An antibody Fv against a TadE-like protein, substitution by substitution

A proline stood out on the surface of this TadE-like protein, just where a loop turned into a helix. Its ring offered a small nonpolar patch, with a strand bearing two valines nearby, along with a glutamate and a stretch of exposed loop backbone. This was the site facing our antibody Fv. Every structure and every effect on binding described here came from computation, and none was measured.

The target sequence was: MVLFFLAALQLGFALHVRNMLIENAVEGARYGARADSTPQLGAARTRELITASLTESYARDVSASVVTEGDAQVVRITVRAPLPILGPFGPSQSLTVSGRAYEEAQ

The starting Fv was: VH: QVQLVQSGAEVKKPGASVKVSCKAFGYTFTQHDMHWVRQAPGQGLEWVGWIKAHNGITNYAQKFQGRVTMTRDTSISTAYMELSRLRSDDTAVYYCARMGFDPNDDYIWGQGTMVTVSS VL: DIQMTQSPSSVSASVGDRVTIACRASESVGTFLNWYQQRPGKAPQLLIAAASYLQSGVPSRFSGSGSGTDFTLTINSLQPEDFATYYCQQTGGAQVTFGGGTKLEIK

Co-folded model of the target and the binder:
């Protein structure tokens, strides 16, 4: 019973971290997609938001790319972060999440 | 190996224009923005502007608005900065730089291009 | 434009000393504040991004702190290679601006 409860807490925490990373990647993508901004500044925004809401350790692998979808260009911010560890059985796995935004034309 | 190689030193007269080139090596040119920064002799760093390599959109410092034009040629991975109506206080080293906040992608500065404006 | 005020403009120190350099923004830049080191005749080199994020290959004796308008760069136990000029840079506004620089000289 105790072990199941701890596993449920670990899953809940991991899902919370994943959702926060996604939200921060989306916000950085929107920021980097502005005409007065760049994709790299979007990645920097995501890194700042992760550090403020979680810890710097989740912000170590944040990157930006520009992808073409049809006639439009899309800013994509990708975060690769370690899974949160709540007990002696912490996984060695990582999360990869991304956020996307259509780039503004000038 | 990632590097930025700039064109050679220039000597210009007041009223002329100068065009500095910056060729990128070792990375995907269109995935990064390019900044231009200058430094007058004995002075601090001054941001001139940036260009997005993938679409050519620019943002210039207010001081240079109307005198600077930044372009790029994605086929040769090269950025350009042209400064017109030169004056003696435009004498400086002009750097191109790939600036970023990504801890896994280092920033890179070009070697600098000395532009001297004298009569 | 966001103005960056750096202090002191120069400082003399000895090897082993602790040095603190301050940077103040005219309006909040959040944590969009970088620190650069420039040696004579060389291009600037990024030390710290996002106010406190130490770059790869930079010695741990360098640290940065602050947010909003007030930022500091701290060098613990100065080494001979640390004598250079240091600049802060903000990227939080639409325009990028640098501080005026702090020259760190050997005493």
């Amino acid at each position: 019973m105790v072990l199941f409860f701890l596993a449920a807490l670990q899953l809940g925490f991991a899902l919370h971290v994943r959702n926060m990373l996604i939200e921060n990647a989306v916000e950085g993508a929107r920021y980097g997609a502005r005409a007065d901004s760049t994709p790299q500044l979007g990645a920097a925004r995501t890194r700042e938001l992760i550090t403020a809401s979680l810890t710097e350790s989740y912000a170590r692998d944040v990157s930006a790319s520009v992808v073409t979808e049809g006639d439009a260009q899309v800013v994509r911010i990708t975060v690769r972060a370690p899974l949160p560890i709540l007990g002696p059985f912490g996984p060695s796995q990582s999360l990869t999440v991304s956020g996307r935004a259509y780039e503004e034309a000038q | 190996q990632v590097q930025l190689v700039q064109s050679g030193a220039e000597v210009k007269k007041p009223g002329a224009s100068v065009k500095v080139s910056c060729k990128a090596f070792g990375y995907t040119f269109t995935q990064h923005d390019m900044h231009w920064v200058r430094q007058a002799p004995g002075q601090g760093l001054e941001w001139v502007g940036w260009i997005k390599a993938h679409n050519g959109i620019t943002n210039y410092a207010q001081k240079f608005q109307g005198r600077v034009t930044m372009t790029r040629d994605t086929s040769i991975s090269t950025a350009y900065m042209e400064l017109s109506r030169l004056r003696s206080d435009d004498t400086a080293v002009y750097y191109c730089a790939r600036m970023g906040f990504d801890p896994n992608d280092d920033y890179i500065w070009g070697q600098g291009t000395m532009v001297t404006v004298s009569s | 434009d966001i103005q960056m005020t750096q202090s002191p403009s120069s400082v003399s120190a000895s090897v082993g000393d602790r040095v603190t350099i301050a940077c103040r923004a005219s309006e909040s830049v959040g944590t969009f504040l970088n620190w650069y080191q420039q040696r004579p005749g060389k291009a600037p080199q990024l030390l710290i991004a996002a106010a406190s994020y130490l770059q790869s290959g930079v010695p741990s004796r360098f640290s940065g702190s602050g947010s909003g308008t007030d930022f500091t760069l701290t060098i613990n136990s100065l080494q001979p290679e640390d004598f250079a000029t240091y600049y802060c840079q903000q990227t939080g506004g639409a325009q990028v601006t640098f501080g005026g620089g702090t020259k760190l000289e050997i005493k």

Antibody residues carry HC or LC for the heavy or light chain, and unprefixed residues belong to the target. Numbering is sequential along each chain. In the starting model, the first two heavy loops gathered around T38, P39 and V66, while the third heavy loop and the light chain lay against the helix around A44 and R47.

The first candidate, HC D33Y/H54G, was predicted to strengthen binding greatly. The aspartate in CDR-H1 had hydrogen-bonded to T38, while the histidine in CDR-H2 had rested against P39 and V66 and bonded to E103. Now the pose shifted, and the tyrosine covered T38 and P39 and took over the bond to E103, with the glycine only grazing Q73. HC Q31 traded its bonds to Q40 and V66 for one to T68, and HC K52 gained one to the A35 backbone. Removing the histidine may have made room for the tyrosine, though neither change was tested alone. This became the current lead.

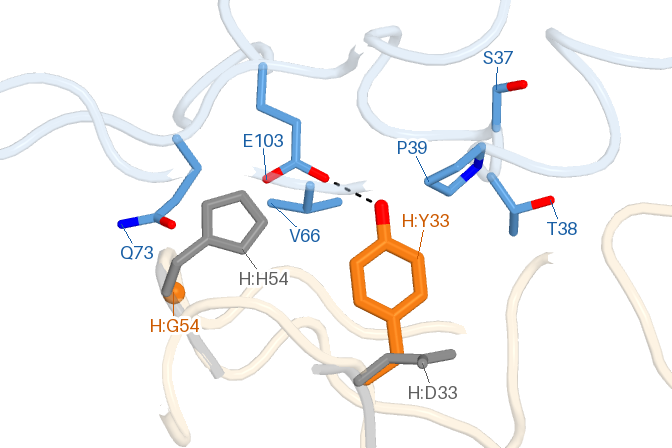
HC D33Y/H54G near T38, P39 and E103, with the old binder laid onto the new pose, old side chains gray, new ones orange and target residues blue. In every panel, a dashed line is a polar contact in that particular model; the text counts only contacts that most of the models share.

HC D102R, in CDR-H3, ranked far worse than the current lead. The aspartate had sat against S63, whereas with arginine the antibody could not be placed reliably. A long, positive side chain may have suited this spot poorly, but there were no dependable contacts to show why.

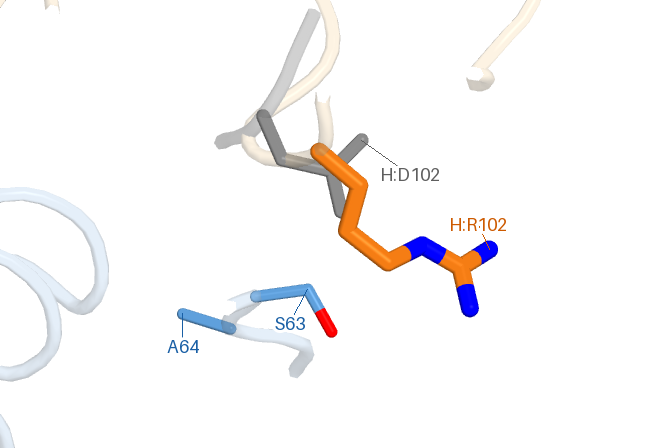
HC D102R beside S63 and A64.

With HC Q31E, in CDR-H1, computed binding went up. Like the glutamine, the glutamate lay along V66 and V67 and hydrogen-bonded to T68, but it also engaged the T68 backbone. A carboxylate accepts hydrogen bonds through both oxygens, which plausibly suited this strand. LC T91 also gained a backbone hydrogen bond with Q40, and the substitution was carried forward.

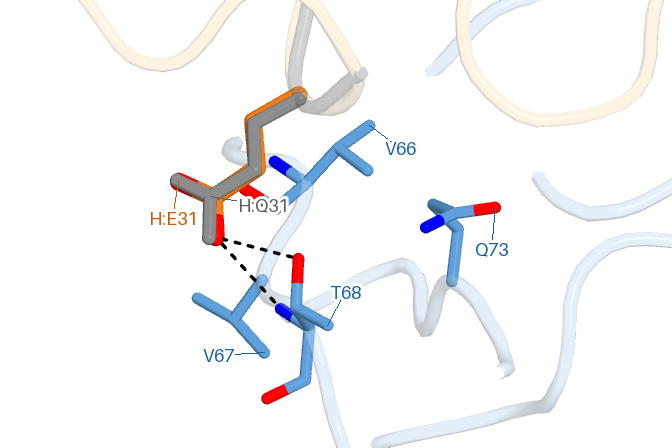
HC Q31E beside V66, V67 and T68.

Combining HC D102G with LC F32L/G93H was predicted to be advantageous, and this candidate became the current lead. The glycine gave up the aspartate's contact with S63 and its bond to the A64 backbone. The leucine in CDR-L1 kept the phenylalanine's contact with Q40 but lost A44, and LC position 93 only brushed L41, before and after. The backbone bond between LC T91 and Q40 also went. These losses did not explain the improvement, and no single substitution could take the credit.

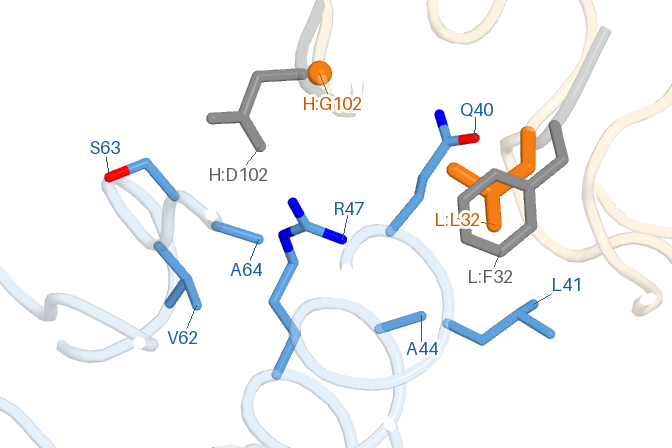
LC F32L and HC D102G near Q40, A44, S63 and A64.

HC T30E/I57V left computed binding about the same and was not kept. HC position 30 remained at the fringe of V66, T68 and Q73. In CDR-H2, valine reached A35, A105 and Q106 just as isoleucine had, so the smaller hydrophobic group seemed sufficient, even though HC K52 lost its bond to A35.

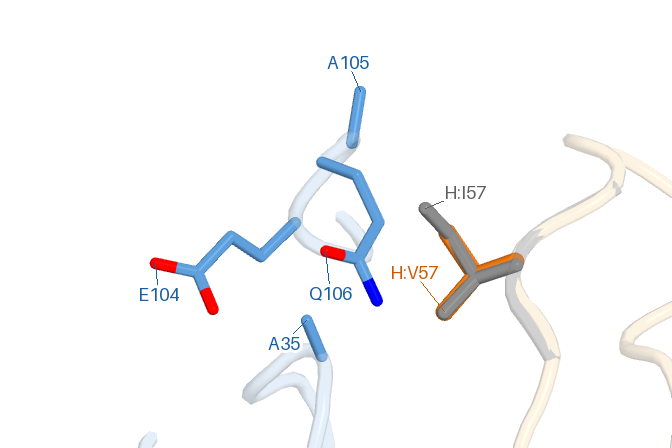
HC I57V beside A35, A105 and Q106.

HC Y33V/K52F/I57V was predicted to be severely damaging, and it yielded no trustworthy pose. In the current lead, the tyrosine covered T38 and P39, and the lysine donated hydrogen bonds to the backbone of R34, A35 and S37, something a phenylalanine side chain cannot do. Since HC I57V had just been tolerated, suspicion fell on the other two substitutions.

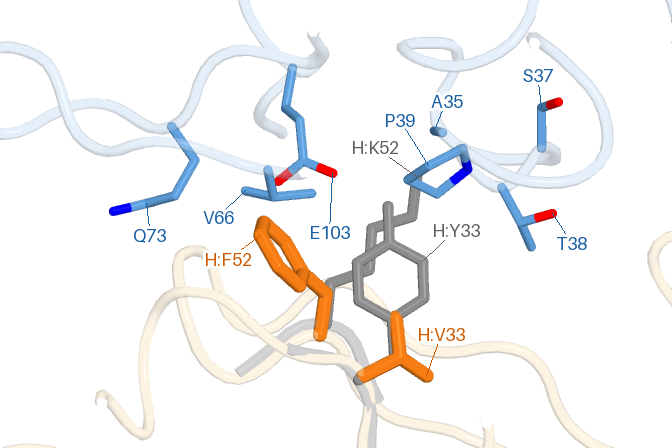
HC Y33V/K52F laid onto the earlier design's pose, near A35, S37, T38, P39 and E103.

HC E31K/G54S with LC T91E ranked worse. The lysine still touched V66 but lost V67 and the glutamate's bonds to T68. The serine, unlike glycine, settled against Q73 and bonded to E103, while HC Y33 let go of E103 and replaced HC K52 at the S37 backbone. In CDR-L3, glutamate bonded to Q40 as threonine had. The heavy-chain changes therefore looked the likelier cause.

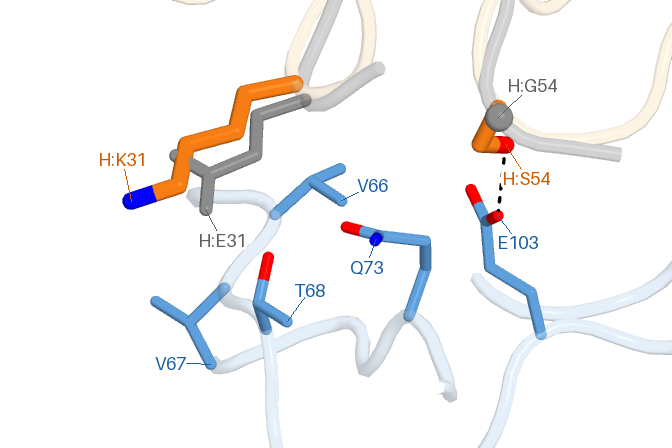
HC E31K/G54S near V66, T68, Q73 and E103.

Computed binding fell sharply with HC K52R/I57T/F101S, and no reliable complex emerged. Arginine kept the lysine's charge but changed the shape of the group that had met the loop backbone. Threonine brought polarity where isoleucine had touched A35 and A105, and serine removed the CDR-H3 ring that had lain against P39, A64, S65 and V66. Any of these could have contributed.

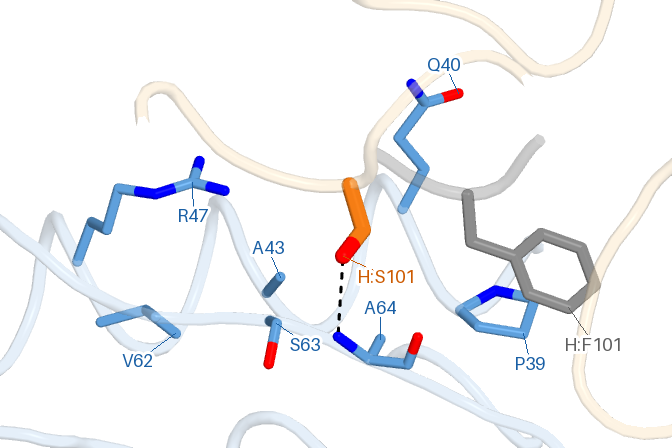
HC F101S near P39, Q40 and A64.

HC F101T alone was predicted to weaken binding greatly. Threonine still touched P39 and A64, and even added hydrogen bonds with A64 and R47, but it lost S65 and V66. The pose shifted, breaking the bonds from HC E31 to T68 and from HC Y33 to E103, and a new salt bridge between HC K52 and E103 did not compensate. The ring had apparently both filled the space between helix and strand and kept the other loops in register.

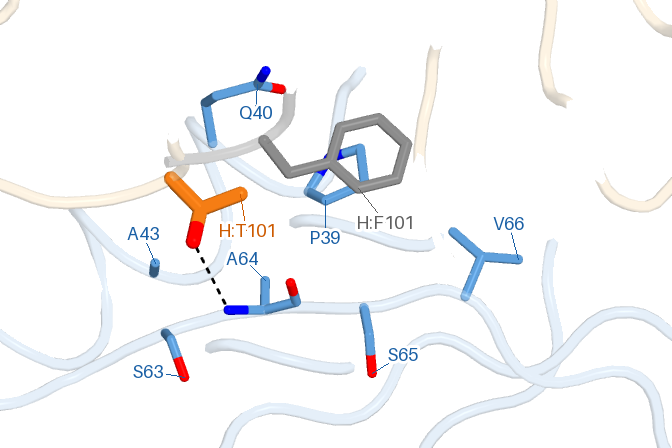
HC F101T among P39, A64, S65 and V66.

HC E31Q/Y33H/I57V ranked about level with the current lead, which stayed in place. Histidine retained the tyrosine's contact with P39 and its bond to E103, though it lost T38. Glutamine dropped the T68 backbone bond, valine dropped Q106, and HC K52 released A35. Another ring could apparently serve at HC position 33, but the contacts left unexplained why undoing HC Q31E carried no net cost here.

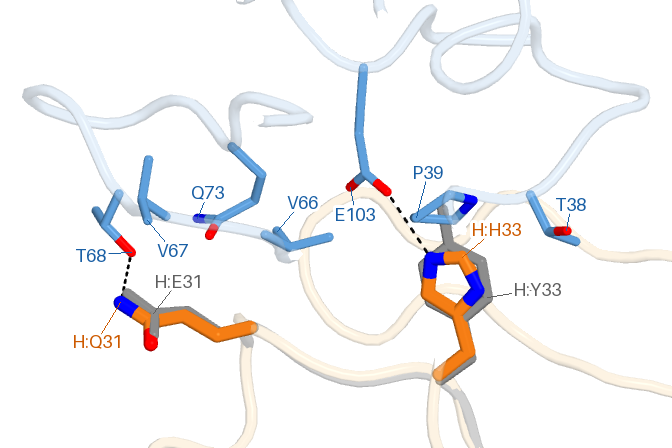
HC E31Q/Y33H near P39, V66, T68 and E103.

HC G100S with LC T91V/G92E ranked far worse, and its placement on the target was uncertain. Valine lacked the hydroxyl with which threonine could bond to Q40. The two glycines had only skimmed Q40 and L41, so adding side chains there might have crowded the helix or bent the loops. These possibilities could not be separated.

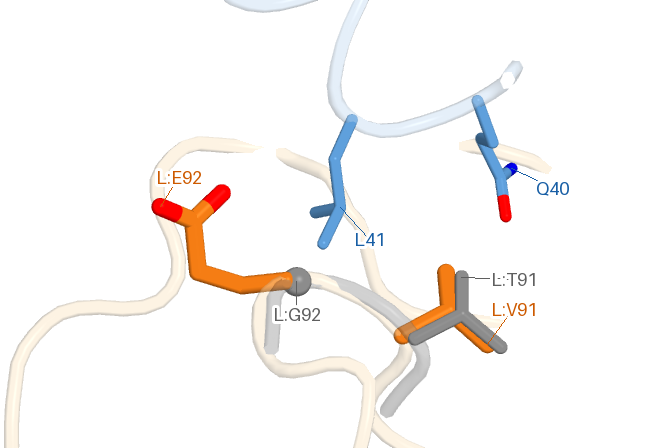
LC T91V/G92E laid onto the earlier design's pose, beside Q40 and L41.

For HC G54R/G102K, computed binding went down steeply. Where the glycines had made little contact, arginine reached Q73 and the D71 backbone, and lysine met S63. However, HC E31 came away from V66 and V67, and HC Y33 no longer rested against E103. The long, positive side chains seemed to gain peripheral contacts at the expense of central ones.

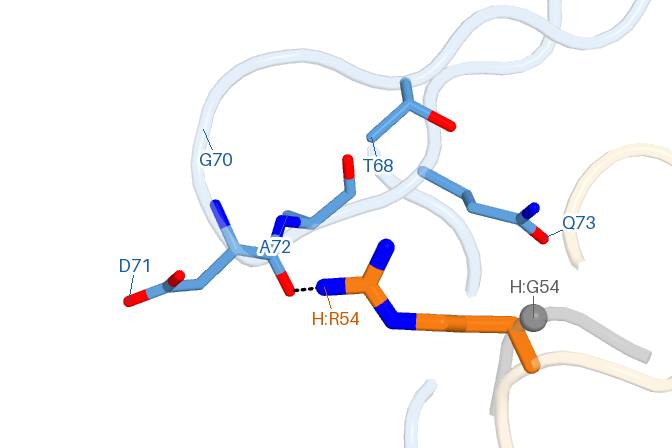
HC G54R near T68, D71 and Q73.

HC Y33E/F101I with LC L32D was predicted to be highly damaging. In a shifted pose, the glutamate retained only T38 and the isoleucine only A64, so P39 lost both of its aromatic partners. The aspartate left Q40 for A44 and a salt bridge with R47, and HC K52 paired with E103. Those charge pairs apparently could not make up for the lost packing.

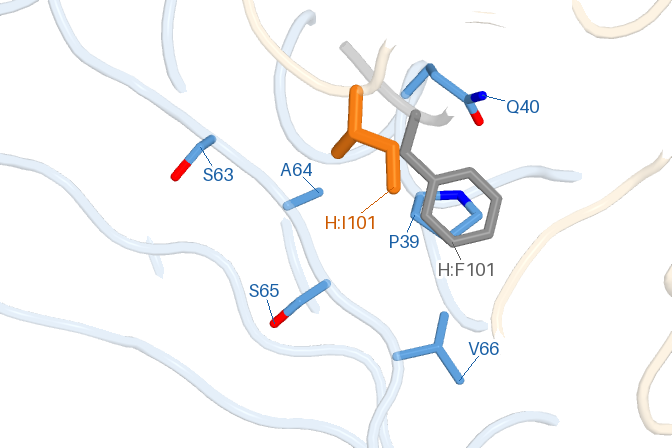
HC F101I among P39, A64, S65 and V66.

A large drop in computed binding followed HC N55S/F101S with LC G30S. In CDR-H2, serine lost the asparagine's bond to the E104 backbone. In CDR-H3, serine exchanged the ring's broad contact for a bond to the A64 backbone, and HC Y33 again lost E103. LC position 30 had no lasting contact either way. Given HC F101T, the missing ring was probably a major cause.

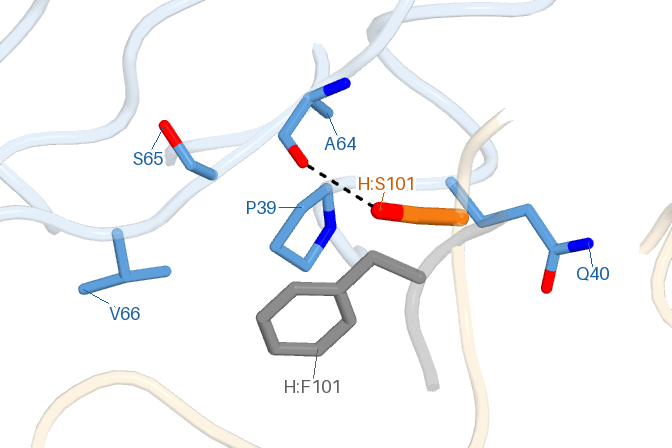
HC F101S among P39, Q40, A64 and V66.

HC Y33F was predicted to be tolerated, with no real change in rank, and was not adopted. Phenylalanine still covered T38 and P39 but no longer engaged E103. This single substitution suggested that the ring mattered more than the hydroxyl's hydrogen bond.

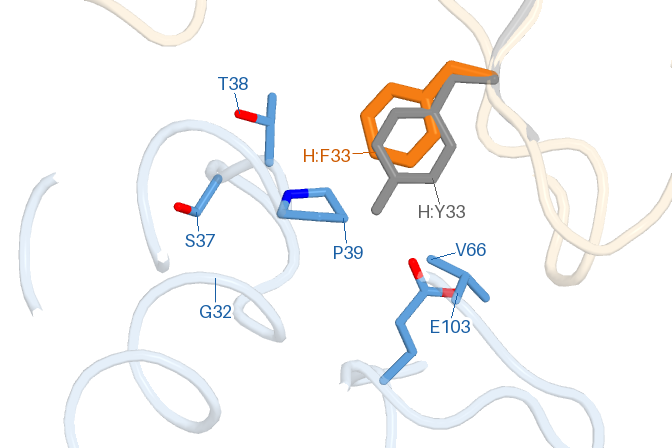
HC Y33F near T38, P39 and E103.

HC T30I with LC L32I made essentially no difference to computed binding, so the current lead stood. HC position 30 again stayed at the margin, and the light-chain isoleucine leaned on Q40 as leucine had, as might be expected of side chains so alike.

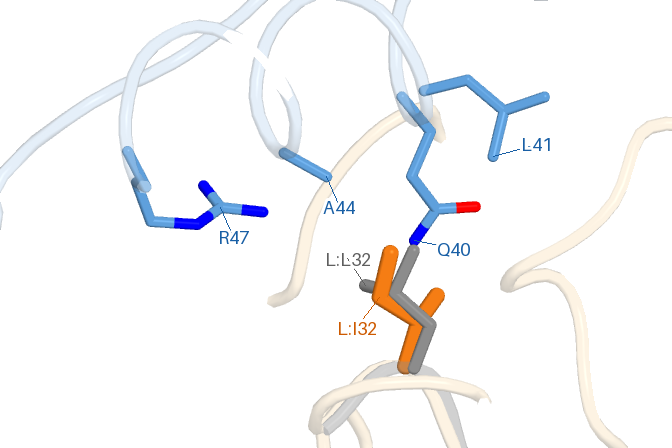
LC L32I near Q40, L41 and A44.

The best design overall was thus the fourth candidate, carrying HC Q31E/D33Y/H54G/D102G and LC F32L/G93H. It ranked far better than the start, and its interface was predicted with confidence.

Its sequence was: VH: QVQLVQSGAEVKKPGASVKVSCKAFGYTFTEHYMHWVRQAPGQGLEWVGWIKAGNGITNYAQKFQGRVTMTRDTSISTAYMELSRLRSDDTAVYYCARMGFGPNDDYIWGQGTMVTVSS VL: DIQMTQSPSSVSASVGDRVTIACRASESVGTLLNWYQQRPGKAPQLLIAAASYLQSGVPSRFSGSGSGTDFTLTINSLQPEDFATYYCQQTGHAQVTFGGGTKLEIK

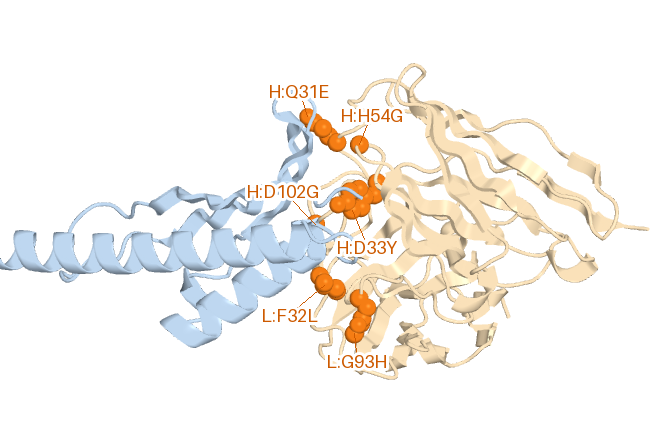
The whole final complex, with the target pale blue, the binder pale orange and side chains that differ from the start as orange spheres.

So what did this target want? The predictions favored two aromatic rings around P39: phenylalanine at HC position 101, reaching across to the strand, and tyrosine at HC position 33, where phenylalanine or, in one combination, histidine also served. They favored glutamate at HC position 31 to bond with T68. The best design also kept HC K52 and HC N55 bonded to loop backbone, HC W50 against T38 and LC T91 bonded to Q40, though none was tested alone. A branched hydrophobic side chain sufficed at HC position 57 and LC position 32, and HC position 30 was permissive. Glycine at HC positions 54 and 102 was favored within combinations. The predictions argued against long, positive side chains at those two sites, and against trading either ring for a nonaromatic side chain, even when new hydrogen bonds or salt bridges came in return.